# Mutating a minibinder against a limonene-1,2-epoxide hydrolase domain-containing protein

The target was a limonene-1,2-epoxide hydrolase domain-containing protein from Actinomycetes.

Target sequence: MPSTDGEHIVHDFLTRMGPTPADVRRTMDAFLTDDCVWQNPGSPVCRGKQEIFALLPPGFARLELRFRHMATAGEAVLAERIESMYLADGTPIALNLKVMAAFELRNGRISAWRDYYDPTRLISESPDW

Starting binder sequence: PLEILTIIYYIKNKKKYKKVLKEQGIEFEDVLQPRFKEFYERNKEVFDKIFKKLGLSVEDLFE

Modelled complex:
């Protein structure tokens, strides 16, 4: 269970992230600062909501995030999750991807979001670690 | 990892995707295409496996 305001915000963010493209866009809009910095392994840095929204997929069948653990370390909220993604035709592209994330907040909204995961597992269908 | 979904969507729906971006004031070739090329080049092995598995052509990123 979240134990701080920041942990509560991040928990809500992750639990509302999906399953549909509309849910993702709505949740990003509500929780991110206008200047949020978003980083993923191997991808160029994304700076600000305008860039983030341009990069959101217009169509997919569903995004499933399962929250696991979280902790606060200084200014950062750290969260572990499991994520699955499905293409518009229902084809799974990532099943049970293990993700660690770091979040920084400003005035009750997320100002930095960094995901850490193994990119080679994006096409894995294995449920194992 | 959402950007992978976006790239796959673009490859499968080029005209529709560019139309959506243009409604937002974004020219795909100026703003997103260079980014997608860079992302591919940084992660070539991963992308090649994904494209092969899905039957997609990487050449669609470079046109």
């Amino acid at each position: 269970m979240p134990s701080t305001d920041g942990e509560h915000i991040v928990h809500d963010f992750l639990t509302r992230m999906g399953p549909t493209p509309a849910d993702v866009r709505r949740t990003m809009d509500a929780f991110l600062t206008d200047d949020c910095v978003w980083q993923n392994p191997g991808s160029p840095v994304c700076r600000g909501k305008q860039e983030i929204f341009a990069l959101l997929p217009p169509g997919f069948a569903r995004l499933e995030l399962r929250f696991r653990h979280m902790a606060t370390a200084g200014e950062a909220v750290l969260a572990e999750r499991i994520e699955s993604m499905y293409l518009a035709d229902g084809t799974p592209i990532a099943l049970n991807l293990k993700v660690m994330a770091a979040f920084e907040l400003r005035n009750g909204r997320i100002s930095a979001w960094r995901d850490y995961y193994d990119p080679t597992r994006l096409i894995s269908e294995s449920p194992d670690w | 990892p959402l950007e992978i979904l976006t790239i796959i969507y673009y490859i499968k729906n080029k005209k529709k995707y560019k139309k959506v971006l243009k409604e937002q004031g974004i020219e795909f070739e100026d703003v997103l295409q260079p980014r997608f090329k860079e992302f591919y080049e940084r992660n070539k092995e991963v992308f090649d496996k994904i494209f092969k598995k899905l039957g997609l052509s990487v050449e669609d990123l470079f046109e």

Every structure and binding outcome described here was computed rather than measured.

## Trial 1

The first mutations in the binder were L21->A/R42->Y. L21, in helix 2, only grazed the target's A54, while R42, in helix 3, lay against the target's P44 and hydrogen-bonded to the S43 backbone.

The variant was predicted to bind more weakly, so the starting design remained the running best. A21 made no lasting contact, and Y42 covered the target's G42, S43 and P44 without the hydrogen bond. Losing that bond may have mattered, though the shorter side chain at 21 could share the blame.

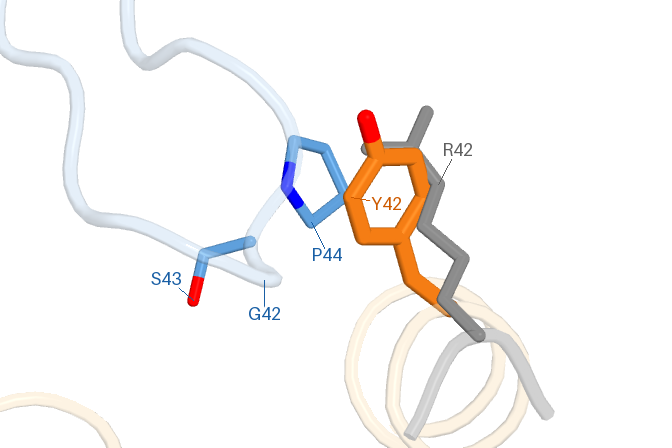
R42->Y beside the target's G42, S43 and P44, with the old side chain in gray, the new one in orange and target residues in blue. Each close-up shows one of several predicted models, with close polar atoms joined by dashes; some don't hold up in repeat predictions, and the text doesn't count them.

## Trial 2

Next came I8->G/F36->Y/F39->V. On the target, I8 of helix 1 touched L87 and I93, while in helix 3 F36 met L55 and F39 covered G42, S43 and P44.

The combination was predicted to diminish binding severely. The binder could not be placed reliably, so there were no new contacts to interpret. Glycine tends to destabilize helices and valine covers less surface than phenylalanine, either of which might have contributed.

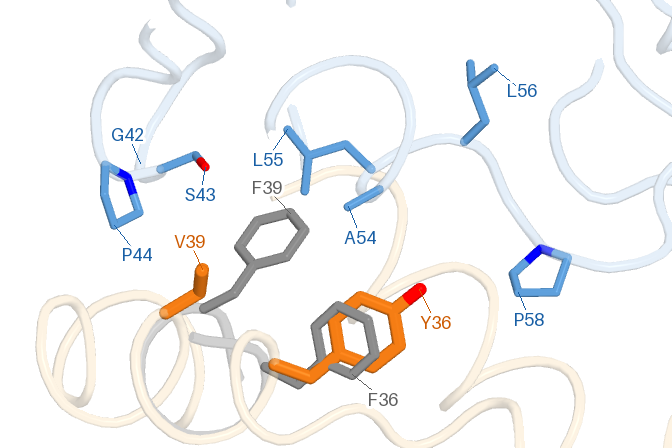
F39->V and F36->Y near target residues G42 to P44 and A54 to L56.

## Trial 3

Y9->I/R35->I replaced two long side chains. Y9, in helix 1, rested on the target's P58 and G59. R35, in helix 3, hydrogen-bonded to the target's S43 and the backbone of P44 and V45, and leaned on P44 and L55.

This pair came out far behind in the prediction, again with no trustworthy binding arrangement. Isoleucine offers neither a flat ring nor side-chain hydrogen bonds, so both sites plausibly suffered.

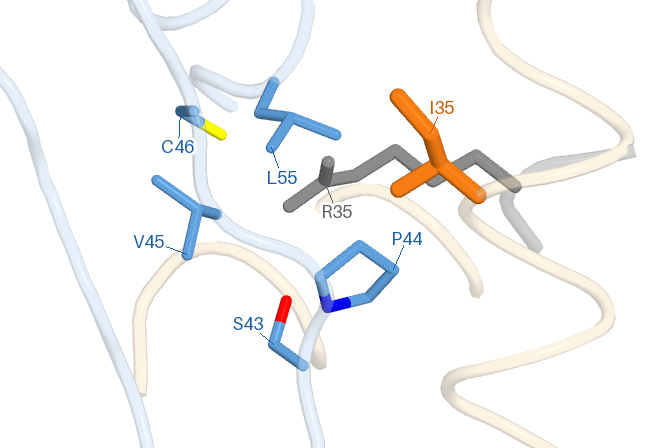
R35->I with the target's S43, P44, V45 and L55.

## Trial 4

In V20->L/F39->H, the helix 2 valine had no consistent target contact, and the phenylalanine lay over the target's G42 to P44 loop.

The variant was predicted to bind more tightly and became the running best. L20 reached the target's P58, and H39 stayed against S43 and P44, although the binder's E3 and R35 lost their hydrogen bonds to S43. The longer leucine probably added nonpolar contact, and histidine may suit an exposed loop by being both flat and polar. Their contributions could not be separated.

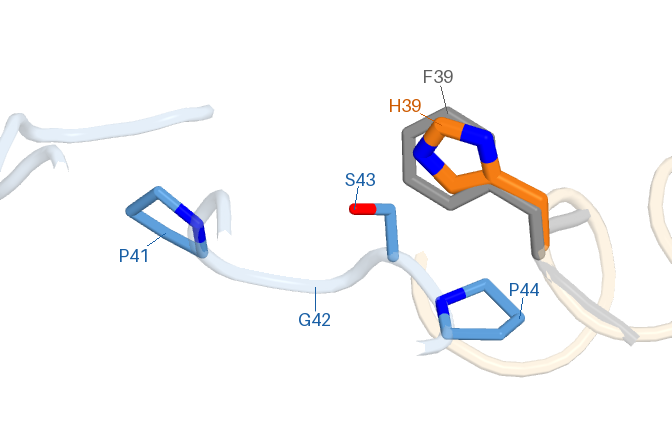
F39->H against target residues P41 to P44.

## Trial 5

E3->T/I4->F/F36->L changed three residues that now had only marginal contacts: E3 with the target's S43 and L55, I4 with M85, and F36 with L55.

The set was predicted to be very damaging. T3 met the target's W38 and L55, F4 reached Y117 and L122, and L36 remained marginal. However, the binder's L2 lost the target's W38, and its R35 lost L55 and the hydrogen bond to P44. Those disturbances may have outweighed the gains.

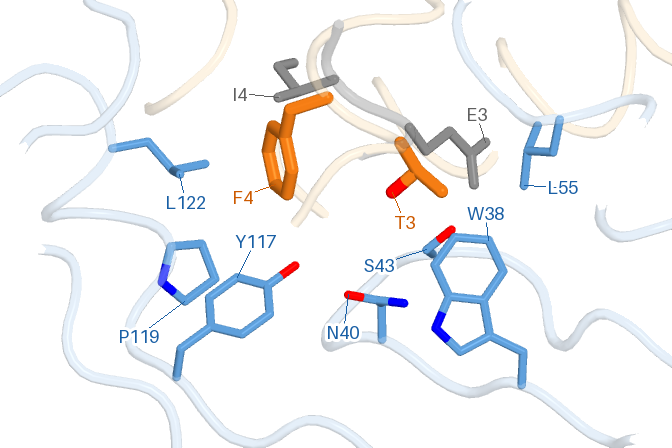
E3->T and I4->F near the target's W38, L55, Y117 and L122.

## Trial 6

This trial introduced P1->I/Y9->L/R42->N. On the target, the N-terminal P1 sat against E83, M85, L97 and Y117, Y9 lay on P58 and G59, and R42 touched G42 and P44 and bonded to the S43 backbone.

Binding was predicted to be much weaker. I1 kept only the target's M85 and Y117, L9 still met P58 and G59, and N42 bonded to the G42 backbone. The binder's L2, L5 and I8 each lost a nonpolar partner, suggesting that helix 1 was seated less well.

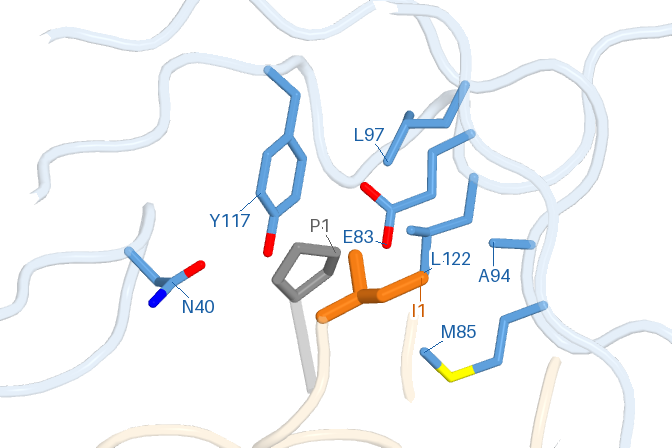
P1->I among the target's E83, M85, L97 and Y117.

## Trial 7

I4->F/L5->A/L32->I altered helices 1 and 3. I4 brushed the target's M85, L5 was packed against P57, F60 and M85, and L32 touched L55.

These mutations were predicted to boost binding and were carried into the new running best. F4 met the target's L122, A5 retained P57 and M85, and I32 retained L55. The binder's I50 also gained the target's I93. A smaller residue at 5 may have let helix 1 settle with a larger one at 4. Since I4->F also featured in trial 5, it was no guarantee of a predicted gain.

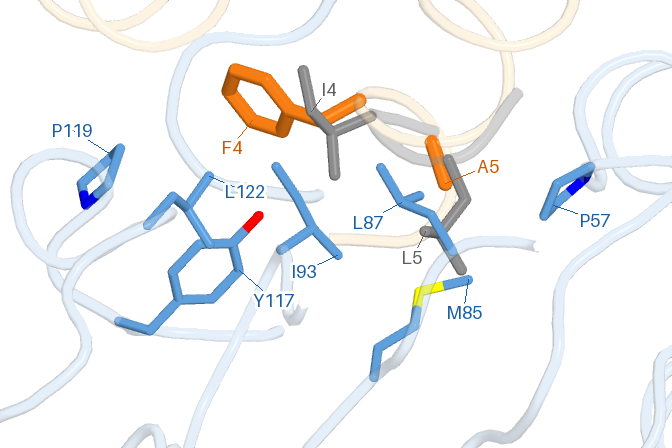
L5->A and I4->F with the target's P57, M85 and L122.

## Trial 8

Y9->M/H39->Y exchanged the ring lying on the target's P58 and G59 and the one lying on its S43 and P44.

The prediction put the variant well behind the running best. M9 spread across the target's P57 to G59 and L87, and Y39 added G42 and a hydrogen bond to the P41 backbone. These broader contacts did not explain the result, though flexible methionine may be a poor substitute for a ring against proline.

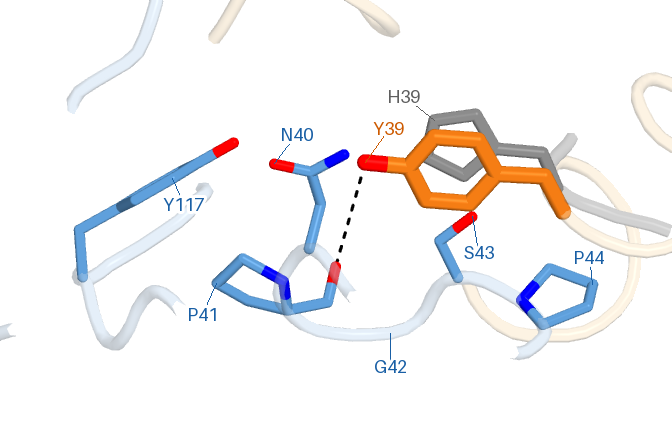
H39->Y alongside the target's P41, G42, S43 and P44.

## Trial 9

Both mutations in E3->T/Y9->L fell in helix 1, where E3 skimmed the target's S43 and L55 and Y9 covered P58 and G59.

They were predicted to diminish binding sharply. T3 met the target's W38 and N40, while L9 left P58 for P57, G59, F60 and L87. The binder's I8 lost L87, hinting that the leucine rearranged the local packing. Both mutations had appeared in earlier setbacks, so neither could be singled out.

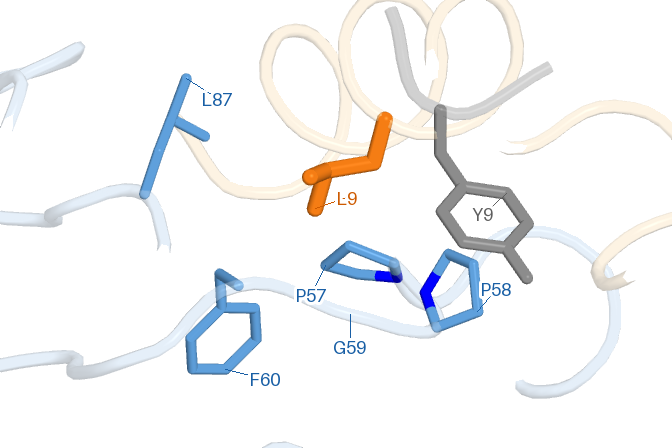
Y9->L with target residues P57 to F60 and L87.

## Trial 10

T6->A/Q24->A/I26->V shortened three side chains. T6, in helix 1, hydrogen-bonded to the target's L55 backbone and nestled against L55, L56 and P57. Q24 was in slight contact with the target's A54, and I26 with Q50 and A54.

The variant was predicted to bind far more weakly. A6 only grazed the target's L55 and P57, and the other two made no persistent contact. Threonine's hydroxyl and methyl had provided both a bond and a close fit, making it the likeliest loss.

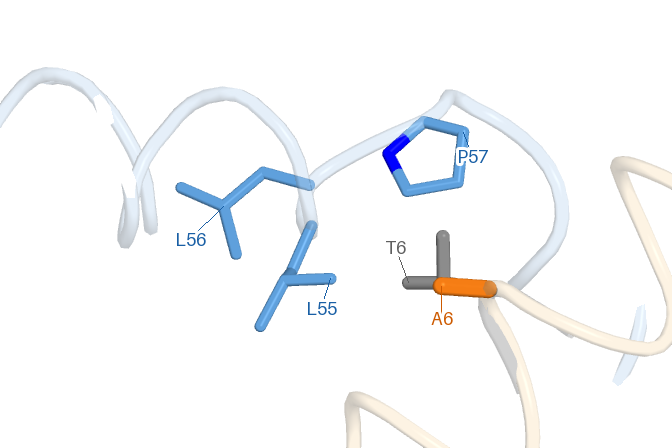
T6->A next to the target's L55, L56 and P57.

## Trial 11

With P1->S/Q24->A, the binder gave up a proline packed against the target's E83 and L97 and a glutamine at the fringe of A54.

The pair came out behind in the prediction. S1 hydrogen-bonded to the target's E83 and, through its backbone, to N40 and Y117, while A24 had no regular partner. The new bonds may not have repaid the cost of stripping water from polar groups and losing proline's fit against L97.

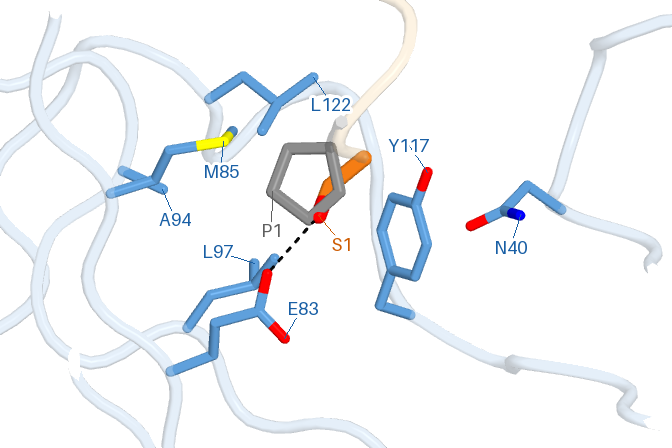
P1->S among the target's N40, E83, L97 and Y117.

## Trial 12

P1->S/Y9->L combined changes to the proline on the target's E83 and L97 and the tyrosine on its P58 and G59.

This was predicted to be highly damaging. S1 made the same hydrogen bonds as before, and L9 touched the target's P58, F60, L87 and I93, while the binder's I8 again lost L87. The drop exceeded that of trial 11, casting suspicion on the leucine.

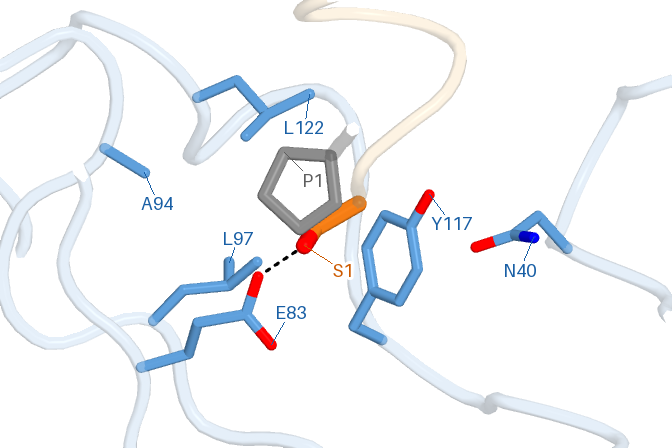
P1->S with the target's N40, E83 and Y117.

## Trial 13

In Y9->L/R42->N, the outgoing tyrosine covered the target's P58 and G59, and the arginine touched G42 and bonded to the S43 backbone.

Predicted binding was greatly diminished. N42 moved its hydrogen bond to the target's G42, and L9 again met P58, F60, L87 and I93 as the binder's I8 lost L87. Branched leucine seemed to favor the neighboring nonpolar patch over the flat proline-glycine surface.

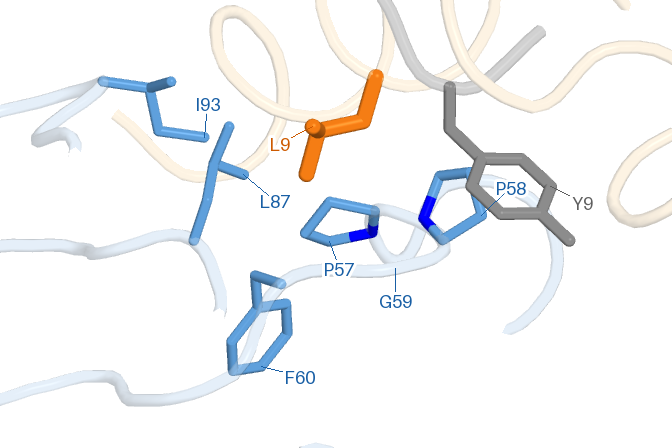
Y9->L near the target's P58, G59, F60, L87 and I93.

## Trial 14

I26->V/R42->N/N43->E involved a loop isoleucine at the edge of the target's Q50 and A54, the arginine bonded to its S43 backbone, and a loop asparagine bonded to its G42 backbone.

The trio was predicted to be tolerated, leaving binding about the same and the running best unchanged. V26 stayed peripheral, N42 bonded to the target's G42, and E43 lay against G42 and P119. Asparagine at 42 apparently supplied the bond given up at 43, which suggested some freedom in how this loop is held.

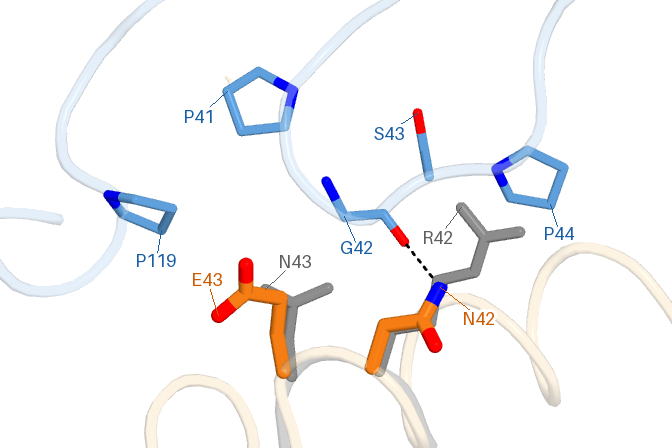
N43->E and R42->N beside target residues P41 to P44 and P119.

## Trial 15

Y9->L/Q24->A/R42->N removed the ring on the target's P58 and G59, the glutamine skirting A54, and the arginine on G42 and S43.

The variant fell far behind in the prediction. L9 touched the target's P58 to F60, L87 and I93, A24 had no stable contact, and N42 bonded to G42. The binder's I8 lost the target's L87, and its I50 lost I93 and I123. With R42->N tolerated in trial 14, Y9->L was the stronger suspect.

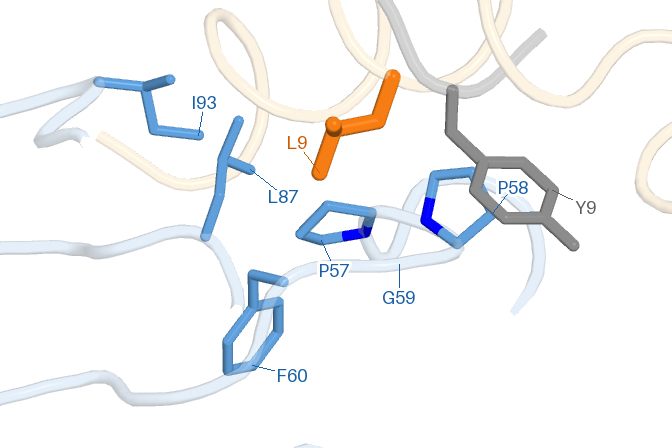
Y9->L amid target residues P57 to F60, L87 and I93.

## Trial 16

I8->M/L21->R changed an isoleucine resting on the target's L87 and a leucine now resting on its A54.

Much weaker binding was predicted. M8 kept the target's L87, and R21 kept A54 while adding backbone hydrogen bonds to A54 and L56. The contacts gave no clear explanation, although confining two flexible side chains, one of them charged, could be costly.

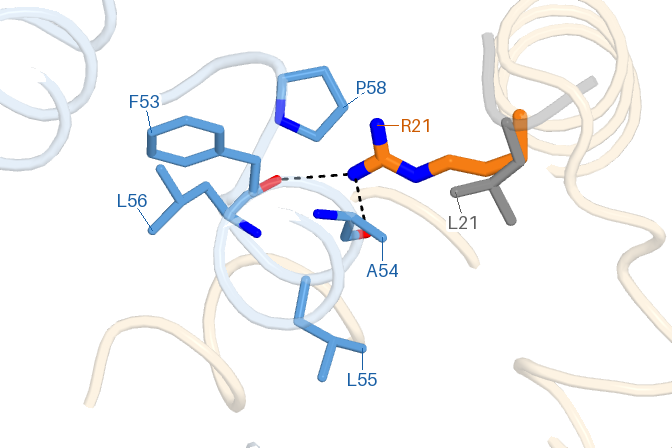
L21->R with the target's A54, L55 and L56.

## Trial 17

P1->S/Y9->L/Q24->A replaced the residues at the target's E83 and L97, at P58 and G59, and at the margin of A54, respectively.

The set was predicted to diminish binding heavily. S1 repeated its hydrogen bonds, A24 held no contact, and L9 met the target's P58, L87 and I93, with the binder's I8 once more losing L87. Only Y9->L distinguished this variant from the milder setback of trial 11, which tied the extra penalty to that mutation.

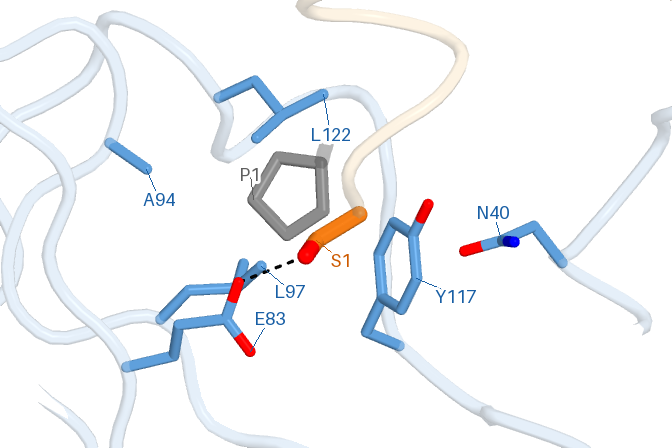
P1->S near the target's N40, E83, L97 and Y117.

## Trial 18

In E3->S/R35->I, the glutamate had only fleeting contact with the target's S43 and L55. The arginine bonded to the backbone of the target's P44 and V45, lay on P44 and L55, and now formed a salt bridge with E51.

The pair was predicted to be severely damaging. S3 hardly reached the target's N40 and S43. I35 preserved the packing on P44 and L55 but none of the polar interactions, whose loss was the probable cause.

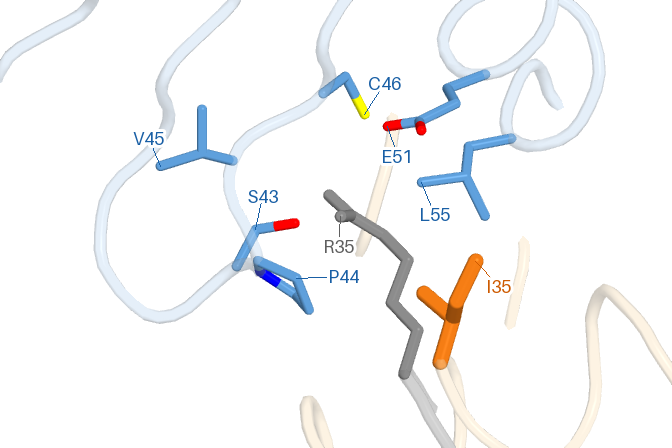
R35->I with the target's P44, V45, E51 and L55.

## Trial 19

R35->L/K53->F replaced two positive residues. R35 engaged the target's P44, V45, E51 and L55, while K53, in helix 4, lay on I123 and paired with E125.

The variant was predicted to bind much more weakly. L35 kept only the target's P44, and F53 scarcely reached P92 and I123. Both salt bridges disappeared. This fitted the other nonpolar replacements at 35, but left the share of K53->F unresolved.

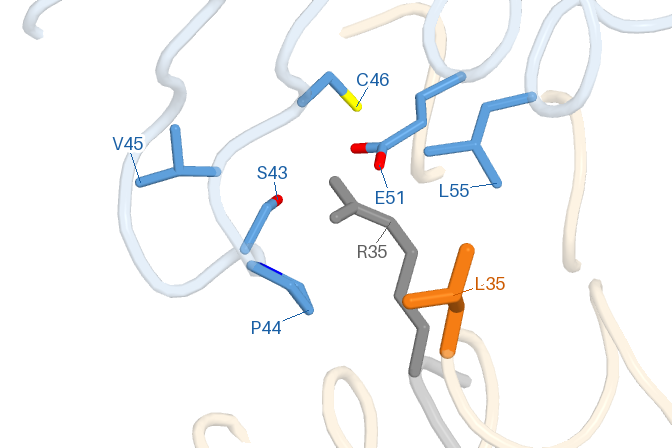
R35->L near the target's P44, V45, E51 and L55.

## What the target wants from a binder

The best design overall came from trial 7. It carried I4->F/L5->A/V20->L/L32->I/F39->H and was predicted to bind far more tightly than the start, with a confidently modelled interface.

Final binder sequence: PLEFATIIYYIKNKKKYKKLLKEQGIEFEDVIQPRFKEHYERNKEVFDKIFKKLGLSVEDLFE

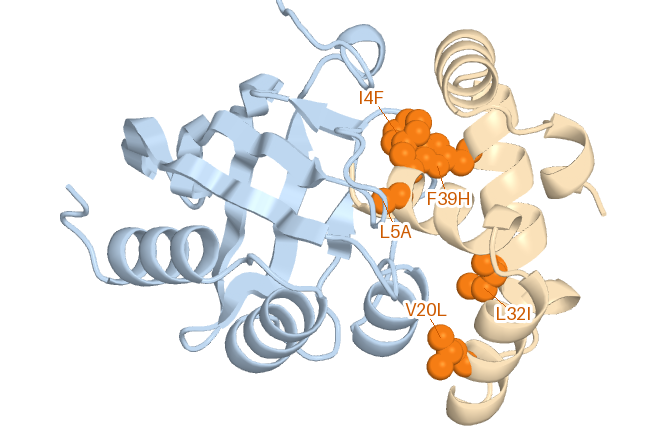
The final complex, with the target in pale blue, the binder in pale orange and side chains that differ from the start as orange spheres.

The predictions favored a nonpolar core along helix 1, with the binder's P1 against the target's E83 and L97, L2 on W38, P57 and M85, and I8 on L87. A large ring at binder position 4 and a small residue at 5 worked within one set of mutations, as did leucine at 20 with histidine at 39. The best-supported preference was tyrosine at 9, over the target's P58 and G59.

Around that core, the predictions favored polar side chains matched to the target's backbone and acidic groups: the binder's T6 on L55, R35 on P44, V45 and E51 and, less certainly, K53 on E125. Binder positions 26, 42 and 43 accepted change together.

The changes to avoid, on these predictions, were aliphatic residues at binder positions 9 and 35, and probably trimming T6 or replacing P1. Extra contacts or hydrogen bonds often accompanied weaker predicted binding, so they were no reason on their own to keep a mutation.